The starting design is an antibody Fv set against a mostly helical surface of the ribonuclease VapC from Chloroflexota. All structures and binding outcomes described here are computed, not measured.

Target sequence: MTTYMVDTHSLLWAFHKPGKLGKEARRAFEEAANGESRLLIPVMVLAELIFTIENKPVQADLEKILFAIQNSPNIDFVDFDYETALQLRNLTAIPEMHDRIIVAAAIEHEATLITFDKTIRESGLVDVVW

Starting design: VH: QVQLQESGPGLVKPSQTLSLTCTVSAYSIFPVLLYNWIRQHPGKGLEWIGYIDYLGDTYYNPSLKSRVTISRDTSKNQFSLKLSSVTAADTAVYYCARQLVDEYFRSWGQGTTLTVSS VL: DIQMTQSPSSLSASVGDRVTITCRASQNINNKLAWYQQKPGKVPKPLIYSASSLQSGVPSRFSGSGSGTDFTLTISSLQPEDVATYFCHQYNSLPFTFGAGTKLELK

Structure prediction before any mutation:
């Protein structure tokens, strides 16, 4: 059973502009909806999503998005804890802090990361799909 | 592996509203999923009726827009079609289908026949 | 609306024959075209998507080609189980539209 993890852009686009998702990213969401895989959302990603919707003129209804997440089977949240923070020391190929935290969570959970991010993809630290 | 199954009355009189329900084995208001109704008249091609997206927004074939309503009940893993003021021209096999945004109809129900007869 | 003109409307062929069915869109649909097979009393089954990509589990004797407005479904060597009606479908723009179908029969 494949475990997927999202970054903030992939989660936002899934709800706001799903046509911007790559084909393999859309398939990952479909697999999770079928119960064939898990979809993990780092809590930091949810916080960034909320902040982005509040501070940018996106045509997205936050309440509908939260309702959808809460009522979607096979979506789980993962926390950023002390042990994950210690792993950041080993991930210097990823210079941006939020990206490094997401990558650390993906490694910890053996997850394939749904992302367009070139730095993450080129790092080879986690499997990615787009 | 998703399974869809249509259900409905089979027979409807002219001028009435037909009502069909599609039960989905794992209905999700997951992003990127669209839930469609499609029909096929006897011995003819397929006609797309409309879909409902993950936000609950609906999009209809302009040829049917004035008579069609698609809705959902996520607690029952269902979405439904209502078509008002039916005539014999609405006699068809009705299918529900799940689609990823920007893709083809990958998952279909078995279809249910609806006959409009006096 | 984008009209999908499918030809021929019916054809007969022998086992082992190469079969070609065409579909023409009234305007550019890029590669957003699918082919479906429908056997009597059954639901349409996807065969080809994105004009030329084979759906998982579909025999390799089926292939698709074309882009823009002109598309072709080919069965390289007809088998008895391929007797069916075939439909093309554009998913480039709303409303989604289908060809009228091609009924394929054995001689």
């Amino acid at each position: 059973m494949t475990t997927y993890m999202v970054d903030t852009h992939s989660l936002l686009w899934a709800f706001h502009k799903p046509g911007k998702l790559g084909k393999e990213a859309r398939r990952a969401f479909e697999e999770a909806a079928n119960g064939e895989s898990r979809l993990l959302i780092p809590v930091m990603v949810l916080a960034e999503l909320i902040f982005t919707i509040e501070n940018k003129p996106v045509q997205a209804d936050l309440e509908k998005i939260l309702f959808a997440i809460q009522n979607s089977p096979n979506i789980d949240f993962v926390d950023f804890d002390y042990e994950t923070a210690l792993q950041l020391r080993n991930l210097t190929a990823i210079p941006e802090m939020h990206d490094r935290i997401i990558v650390a969570a993906a490694i910890e959970h053996e997850a394939t990361l749904i992302t367009f991010d070139k730095t993450i993809r080129e790092s080879g630290l986690v499997d990615v799909v787009w | 592996q998703v399974q869809l199954q249509e259900s409905g009355p089979g027979l409807v009189k002219p001028s009435q509203t037909l009502s069909l329900t599609c039960t989905v084995s794992a209905y999700s208001i997951f992003p990127v999923l669209l839930y469609n109704w499609i029909r096929q008249h006897p011995g003819k091609g397929l006609e797309w009726i409309g879909y409902i997206d993950y936000l609950g927004d609906t999009y209809y074939n302009p040829s049917l827009k004035s008579r069609v309503t698609i809705s959902r009940d996520t607690s029952k893993n269902q979405f439904s079609l209502k078509l008002s003021s039916v005539t014999a021209a609405d006699t068809a096999v009705y299918y529900c289908a799940r689609q990823l945004v920007d893709e083809y109809f990958r998952s279909w129900g078995q279809g249910t026949t609806l006959t409009v007869s006096s | 609306d984008i009209q999908m003109t499918q030809s021929p409307s019916s054809l007969s062929a022998s086992v082992g024959d190469r079969v070609t069915i065409t579909c023409r869109a009234s305007q550019n649909i890029n590669n957003k075209l699918a082919w479906y097979q429908q056997k009597p009393g059954k639901v349409p089954k996807p065969l080809i998507y994105s004009a030329s990509s084979l759906q998982s589990g579909v025999p390799s004797r089926f292939s698709g080609s074309g882009s823009g407005t002109d598309f072709t479904l080919t069965i390289s060597s007809l088998q008895p189980e391929d007797v069916a009606t075939y439909f093309c479908h554009q998913y480039n723009s709303l409303p989604f539209t289908f060809g009228a179908g091609t009924k394929l029969e054995l001689k």

Numbering runs sequentially along each chain, not by an antibody scheme. Binder residues are marked VH or VL, and unmarked residues belong to the target.

In CDR-H1, VH Ile29, VH Phe30, VH Pro31 and VH Val32 cover a hydrophobic patch that includes Phe15, Phe29, Ala68 and Ile75. From CDR-H2, VH Tyr54 meets Phe15 and VH Leu55 rests against Lys64. CDR-H3 faces a charged helix, where VH Arg98 and VH Arg106 form salt bridges with Glu30, and VH Glu103 pairs with Arg26.

Q: Would VH P31I+L33T strengthen the binder's grip on the target?

A: No, the predicted grip is far weaker. VH Pro31 sits against Ala14, Phe15 and Phe29, while VH Leu33 grazes Glu30 and Ala33. The variant cannot be placed reliably. Losing the proline ring may unsettle the loop, but the two replacements cannot be judged separately.

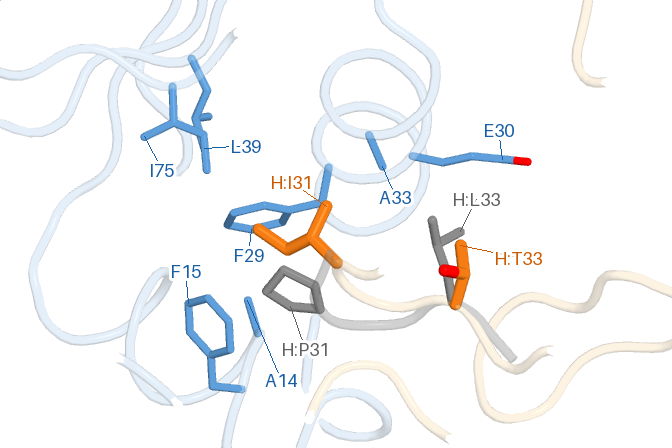
VH P31I+L33T near Phe15, Phe29 and Glu30, with old side chains gray, new ones orange and target residues blue. Dashes in these pictures mark polar contacts in a single prediction; some don't hold up in repeat predictions, and the text doesn't count them.

Q: What's the binding outcome of VH L100R+D102Y?

A: A large predicted reduction. VH Leu100 lies across Arg26 and Glu30, and VH Asp102 just reaches Arg26. No trustworthy pose emerges for the variant. Adding a positive charge and removing a negative one beside a target arginine may cause repulsion, and the extra bulk may crowd CDR-H3.

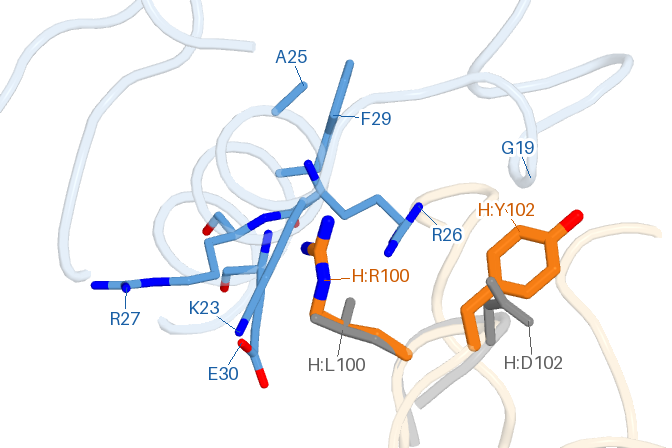
VH L100R+D102Y laid onto the earlier design's pose, beside Arg26, Arg27 and Glu30.

Q: Would you kindly tell me whether the VL Y49F variant binds more tightly or more loosely than the best design so far?

A: Neither; it is predicted to bind about as well. This framework residue only brushes Lys23 with either ring, so its hydroxyl seems to do little here. The replacement is not kept.

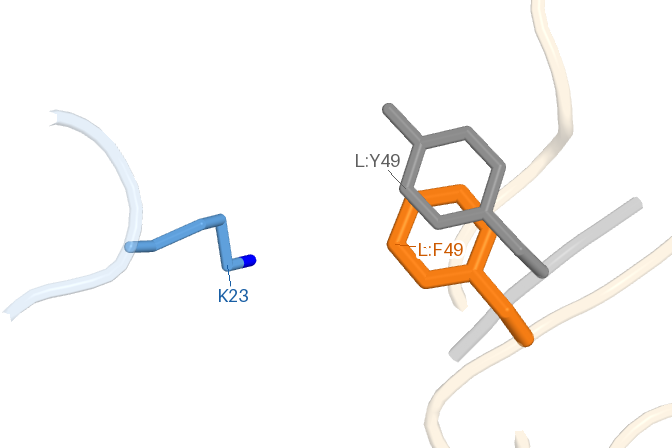
VL Y49F next to the target's Lys23.

Q: In what direction, if any, would VH R98N move binding?

A: Sharply downward, by prediction. At the base of CDR-H3, VH Arg98 makes a salt bridge with Glu30 and a hydrogen bond to Asn34. Asparagine has neither the charge nor the reach, which probably explains why the variant finds no dependable position.

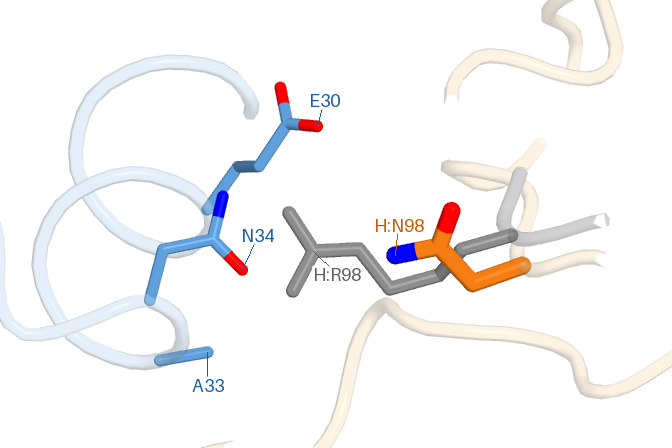
VH R98N with Glu30, Ala33 and Asn34 of the target.

Q: How would VH L33Y change engagement with the target?

A: It greatly weakens modelled engagement. VH Leu33 touches Glu30 and Ala33 only lightly, yet with tyrosine the binder's placement becomes uncertain. There may be no room for a large ring at this point in CDR-H1. The starting design remains the best so far.

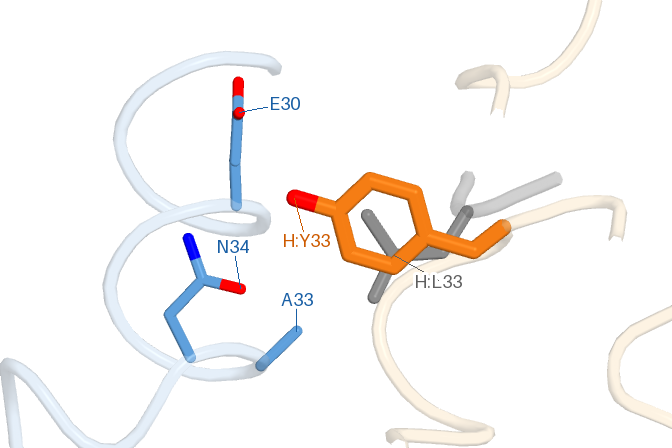
VH L33Y facing Glu30, Ala33 and Asn34.

Q: Before I put VH S28G on the order sheet, does it hurt binding?

A: No, it is predicted to help, and it is carried forward. VH Ser28 has no lasting contact, and glycine merely skims Ala33, but the neighbours rearrange. VH Ala26 gains Asn34 and VH Ile29 gains Ser72 and Ile75, while VH Phe30 leaves Ala32, Ala33 and Ser72. Glycine's backbone freedom may let CDR-H1 settle better into the hydrophobic patch.

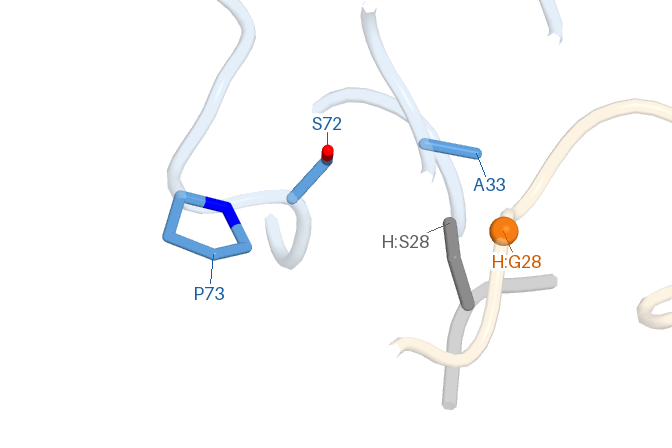
VH S28G near Ala33, Ser72 and Pro73.

Q: Would VH L55E strengthen the grip?

A: No, it weakens the predicted grip and is dropped. VH Leu55 leans on Lys64 and hydrogen-bonds to it through its own backbone. Glutamate only grazes Phe15 and Lys64, forming no salt bridge, and VH Ile29 loses Ser72. Lysine has a long hydrocarbon stem, and covering it is apparently worth more here than offering an opposite charge.

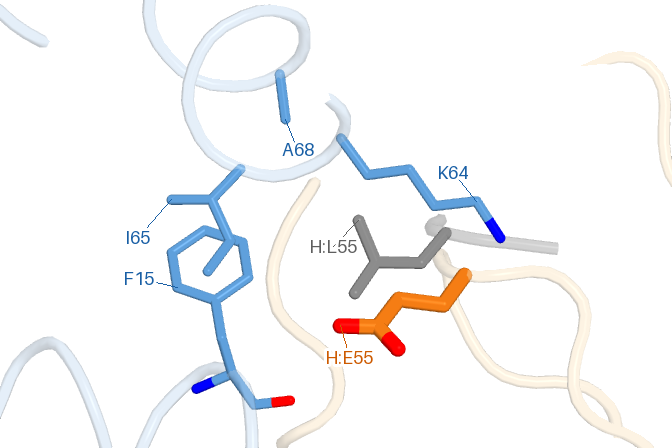
VH L55E beside Phe15, Lys64 and Ala68.

Q: What's the binding outcome of VH P31K+E103Q?

A: A large reduction in computed binding, so neither is kept. In the best design so far, VH Pro31 contacts Phe15 and VH Glu103 forms a salt bridge with Arg27. The variant has no reliable pose. It puts a charge by the hydrophobic patch and removes one facing an arginine, and either change could be responsible.

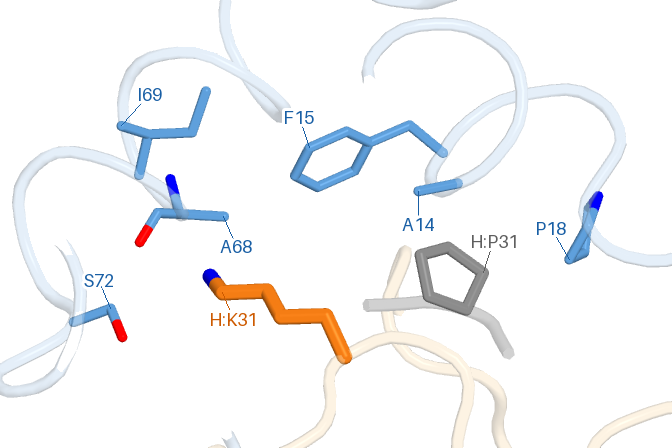
VH P31K laid onto the earlier design's pose, near Ala14, Phe15 and Pro18.

Q: Could you tell me whether VH Y104G + VL Q55E binds more tightly or more loosely than the best design so far?

A: More tightly, by prediction, and both replacements are kept. Neither position holds a steady target contact before or after, but VL Tyr49 gains a hydrogen bond to Arg27. Removing a bulky CDR-H3 ring may let nearby residues shift, and an acid in CDR-L2 may suit the target's basic surface. Their separate shares are unknown.

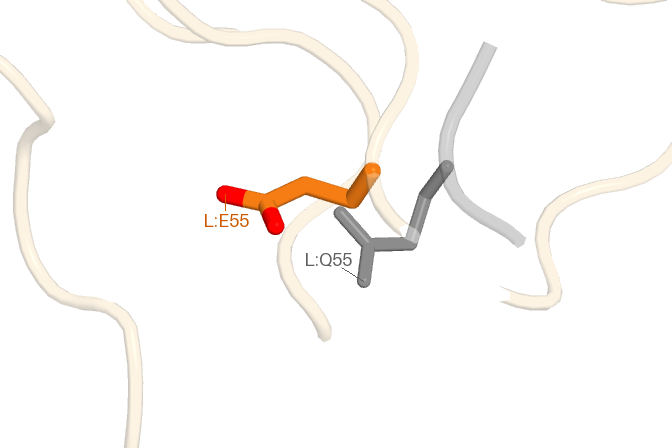
VL Q55E, with no target residue close enough to be drawn.

Q: In what direction, if any, would VH Y59N + VL Y49F move binding?

A: Upward in the prediction, and the pair is carried forward. VH position 59, in CDR-H2, stays clear of the target. VL Tyr49 contacts Lys23 and Arg27 and hydrogen-bonds to the latter, while phenylalanine keeps no steady contact. The contacts do not explain the gain. VL Y49F was neutral earlier, but on a different background, so the credit cannot simply go to VH Y59N.

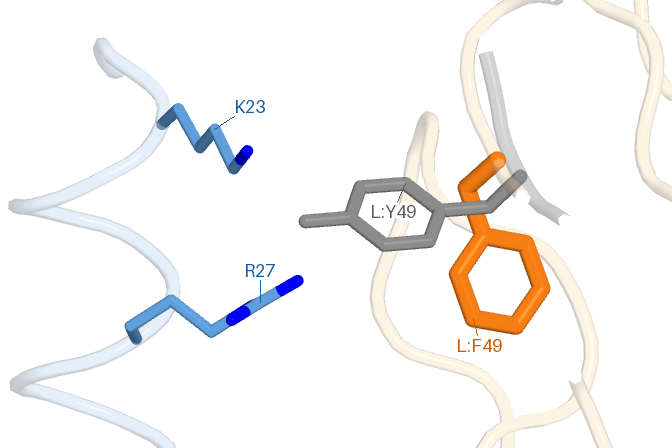
VL Y49F with the target's Lys23 and Arg27.

Q: How would VH E103I + VL S53N change engagement?

A: It weakens predicted engagement and is set aside. VH Glu103 now forms salt bridges with Arg26 and Arg27, whereas isoleucine only skims them and Lys23. VH Arg106 also stops resting on Arg27. VL position 53 brushes Lys23 either way, so the lost acid is the likelier cause.

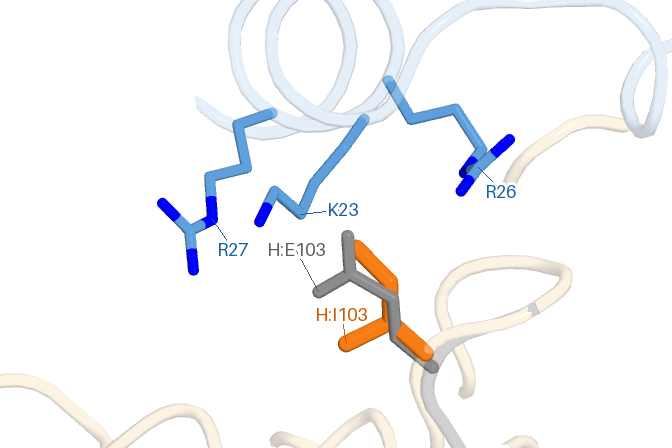
VH E103I facing Lys23, Arg26 and Arg27.

Q: Before I order VH Y54F, does it hurt binding?

A: Yes, predicted binding suffers, so tyrosine stays. Both rings lie against Ala68, and the contacts leave the loss unexplained. VH Tyr54 hydrogen-bonds to the backbone of Phe15 in the starting design, which hints at a use for its hydroxyl, but that bond is not seen in the best design so far.

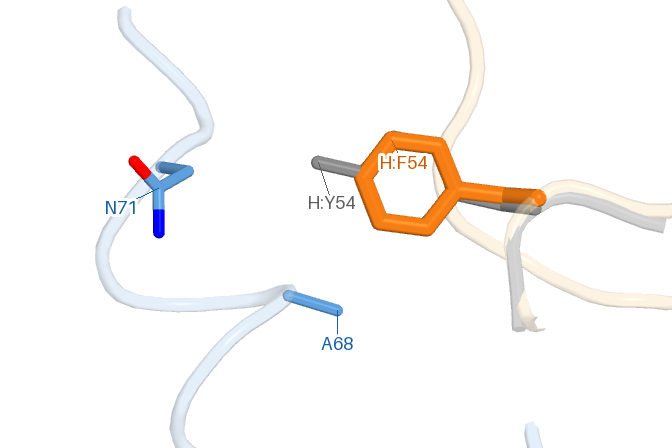
VH Y54F near Ala68 and Asn71.

Q: Would VH E103M strengthen the binder's hold?

A: No, the modelled hold is weaker, and glutamate stays. Methionine lies along Lys23, Arg26 and Arg27 but cannot form glutamate's salt bridges, and VH Arg106 again loses Arg27. Because this replacement comes alone, it is clearer evidence that nonpolar contact does not make up for the charge here.

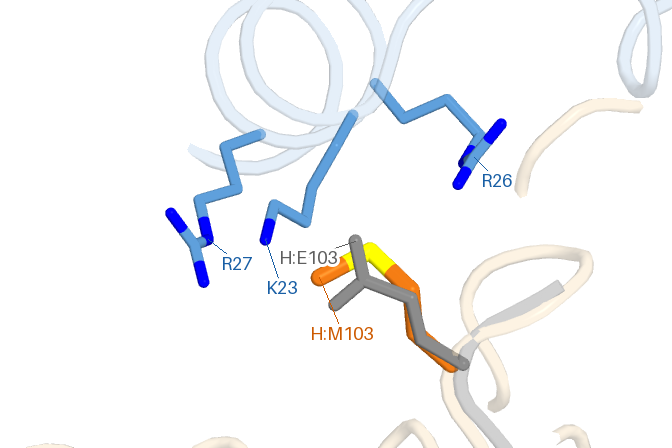
VH E103M beside Lys23, Arg26 and Arg27.

Q: What's the binding outcome of VH L33V+E103D?

A: A large predicted reduction, and both are discarded. VH Leu33 rests on Glu30, which valine hardly reaches. Aspartate keeps the charge of VH Glu103 but loses its steady contacts, probably because it is shorter. Elsewhere, VH Ile29 loses Ile69, VH Val32 loses Leu21 and VH Arg106 loses Arg27, and gains such as VH Phe30 on Ala33 do not compensate. Length seems to matter, though neither shortening is tested alone.

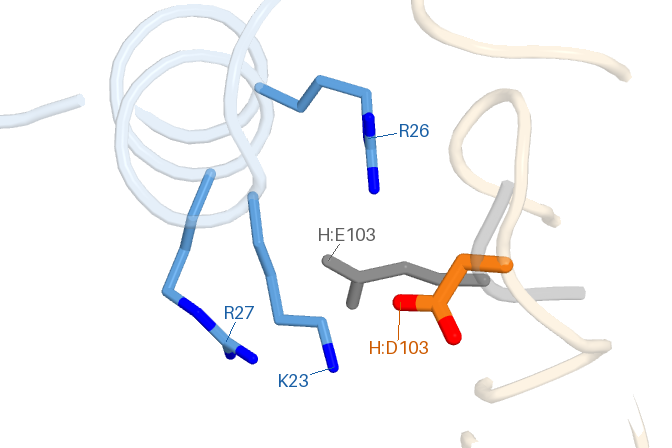
VH E103D with Lys23, Arg26 and Arg27.

Q: Would you tell me whether VH D102Q binds more tightly or more loosely than the best design so far?

A: Neither; predicted binding is about the same, and aspartate stays. VH Asp102 lightly touches Gly19 and Arg26. Glutamine meets both more fully and hydrogen-bonds to the Gly19 backbone. Those gains may be offset by giving up a negative charge near Arg26.

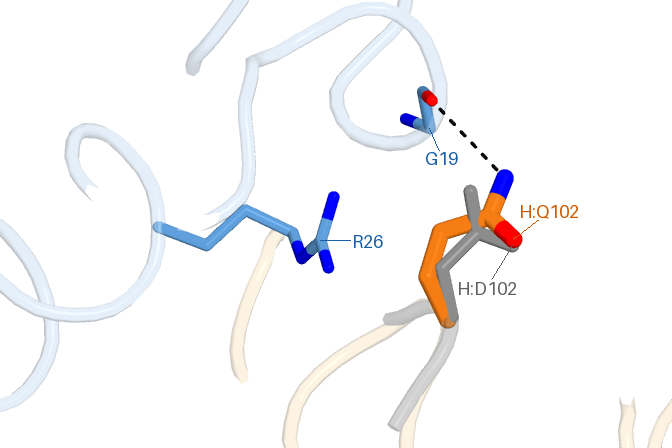
VH D102Q next to Gly19 and Arg26.

Q: In what direction, if any, would VH Q99R move binding?

A: Upward, as computed, and the replacement is kept. Neither side chain contacts the target steadily. However, VH Asp102 gains a salt bridge with Arg26, and both it and VH Glu103 now press against that arginine, while VH Leu100 loses Arg27. The effect looks indirect, perhaps a reshaping of CDR-H3 that presents its acids better.

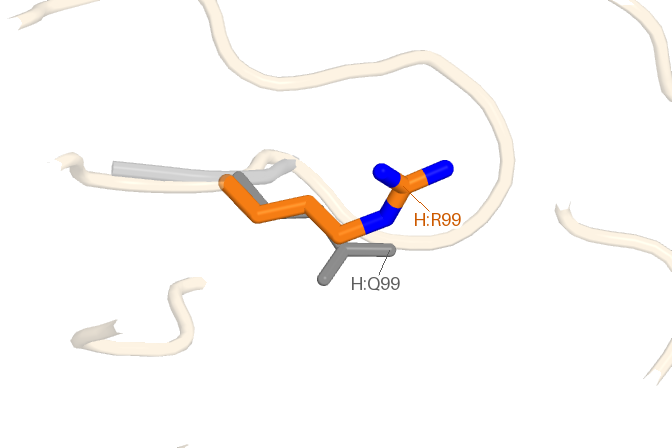
VH Q99R, with no target residue near enough to be drawn.

Q: How would VH D57L change engagement?

A: It leaves predicted engagement essentially unchanged and is not kept. VH Asp57 in CDR-H2 only grazes Lys64, and leucine makes no lasting contact, suggesting that this edge position contributes little.

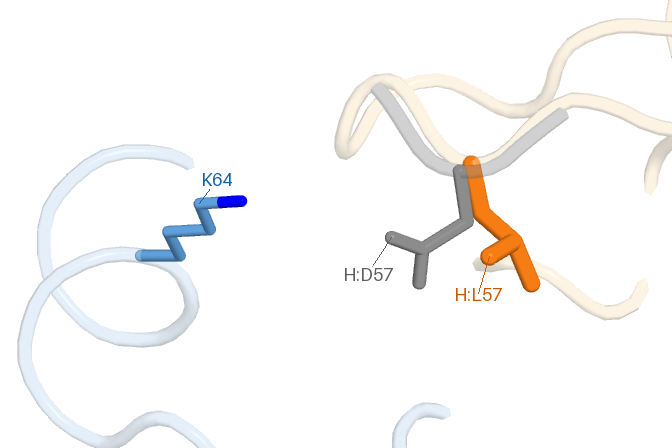
VH D57L near the target's Lys64.

The best design overall carries VH S28G+Y59N+Q99R+Y104G and VL Y49F+Q55E. It is predicted to bind far better than the start, and its interface is modelled with confidence.

Final design: VH: QVQLQESGPGLVKPSQTLSLTCTVSAYGIFPVLLYNWIRQHPGKGLEWIGYIDYLGDTNYNPSLKSRVTISRDTSKNQFSLKLSSVTAADTAVYYCARRLVDEGFRSWGQGTTLTVSS VL: DIQMTQSPSSLSASVGDRVTITCRASQNINNKLAWYQQKPGKVPKPLIFSASSLESGVPSRFSGSGSGTDFTLTISSLQPEDVATYFCHQYNSLPFTFGAGTKLELK

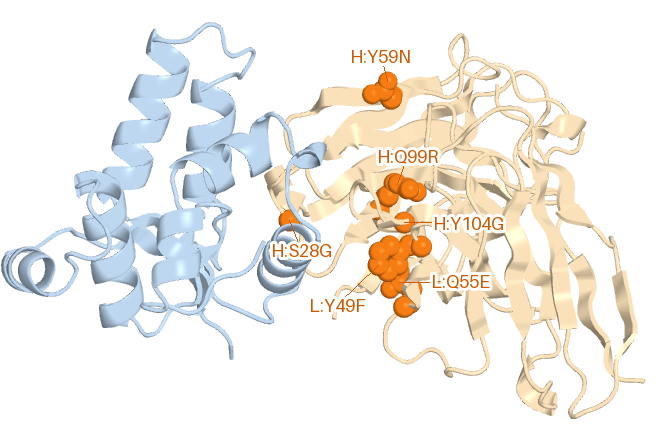
The whole final complex, with the target pale blue, the binder pale orange and side chains that differ from the start as orange spheres.

Against this target, the predictions favor a hydrophobic CDR-H1. VH Ile29 and VH Phe30 cover the patch around Phe15 and Ile75, supported by VH Pro31 and VH Val32, with glycine just before them at VH position 28. They favor leucine at VH positions 33 and 55, against Glu30 and Lys64, and tyrosine over phenylalanine at VH position 54.

On the charged helix, they favor partners with the right charge and reach. VH Asp102 and VH Glu103 pair with Arg26, although glutamine is tolerated at VH position 102 before VH Q99R is added. VH Glu103 and, in the final model, VL Glu55 pair with Arg27. VH Arg106 pairs with Glu30, VH Arg98 hydrogen-bonds to Asn34, and VH Leu100 spans Arg26 and Glu30.

The predictions disfavor neutralizing or shortening VH Glu103, trading VH Arg98 for asparagine, a large ring at VH position 33 and an acid at VH position 55. Replacing VH Pro31 or VH Leu100 also looks risky, though each is changed only in combination. The predicted gains come from keeping the main contact residues and adjusting the positions around them.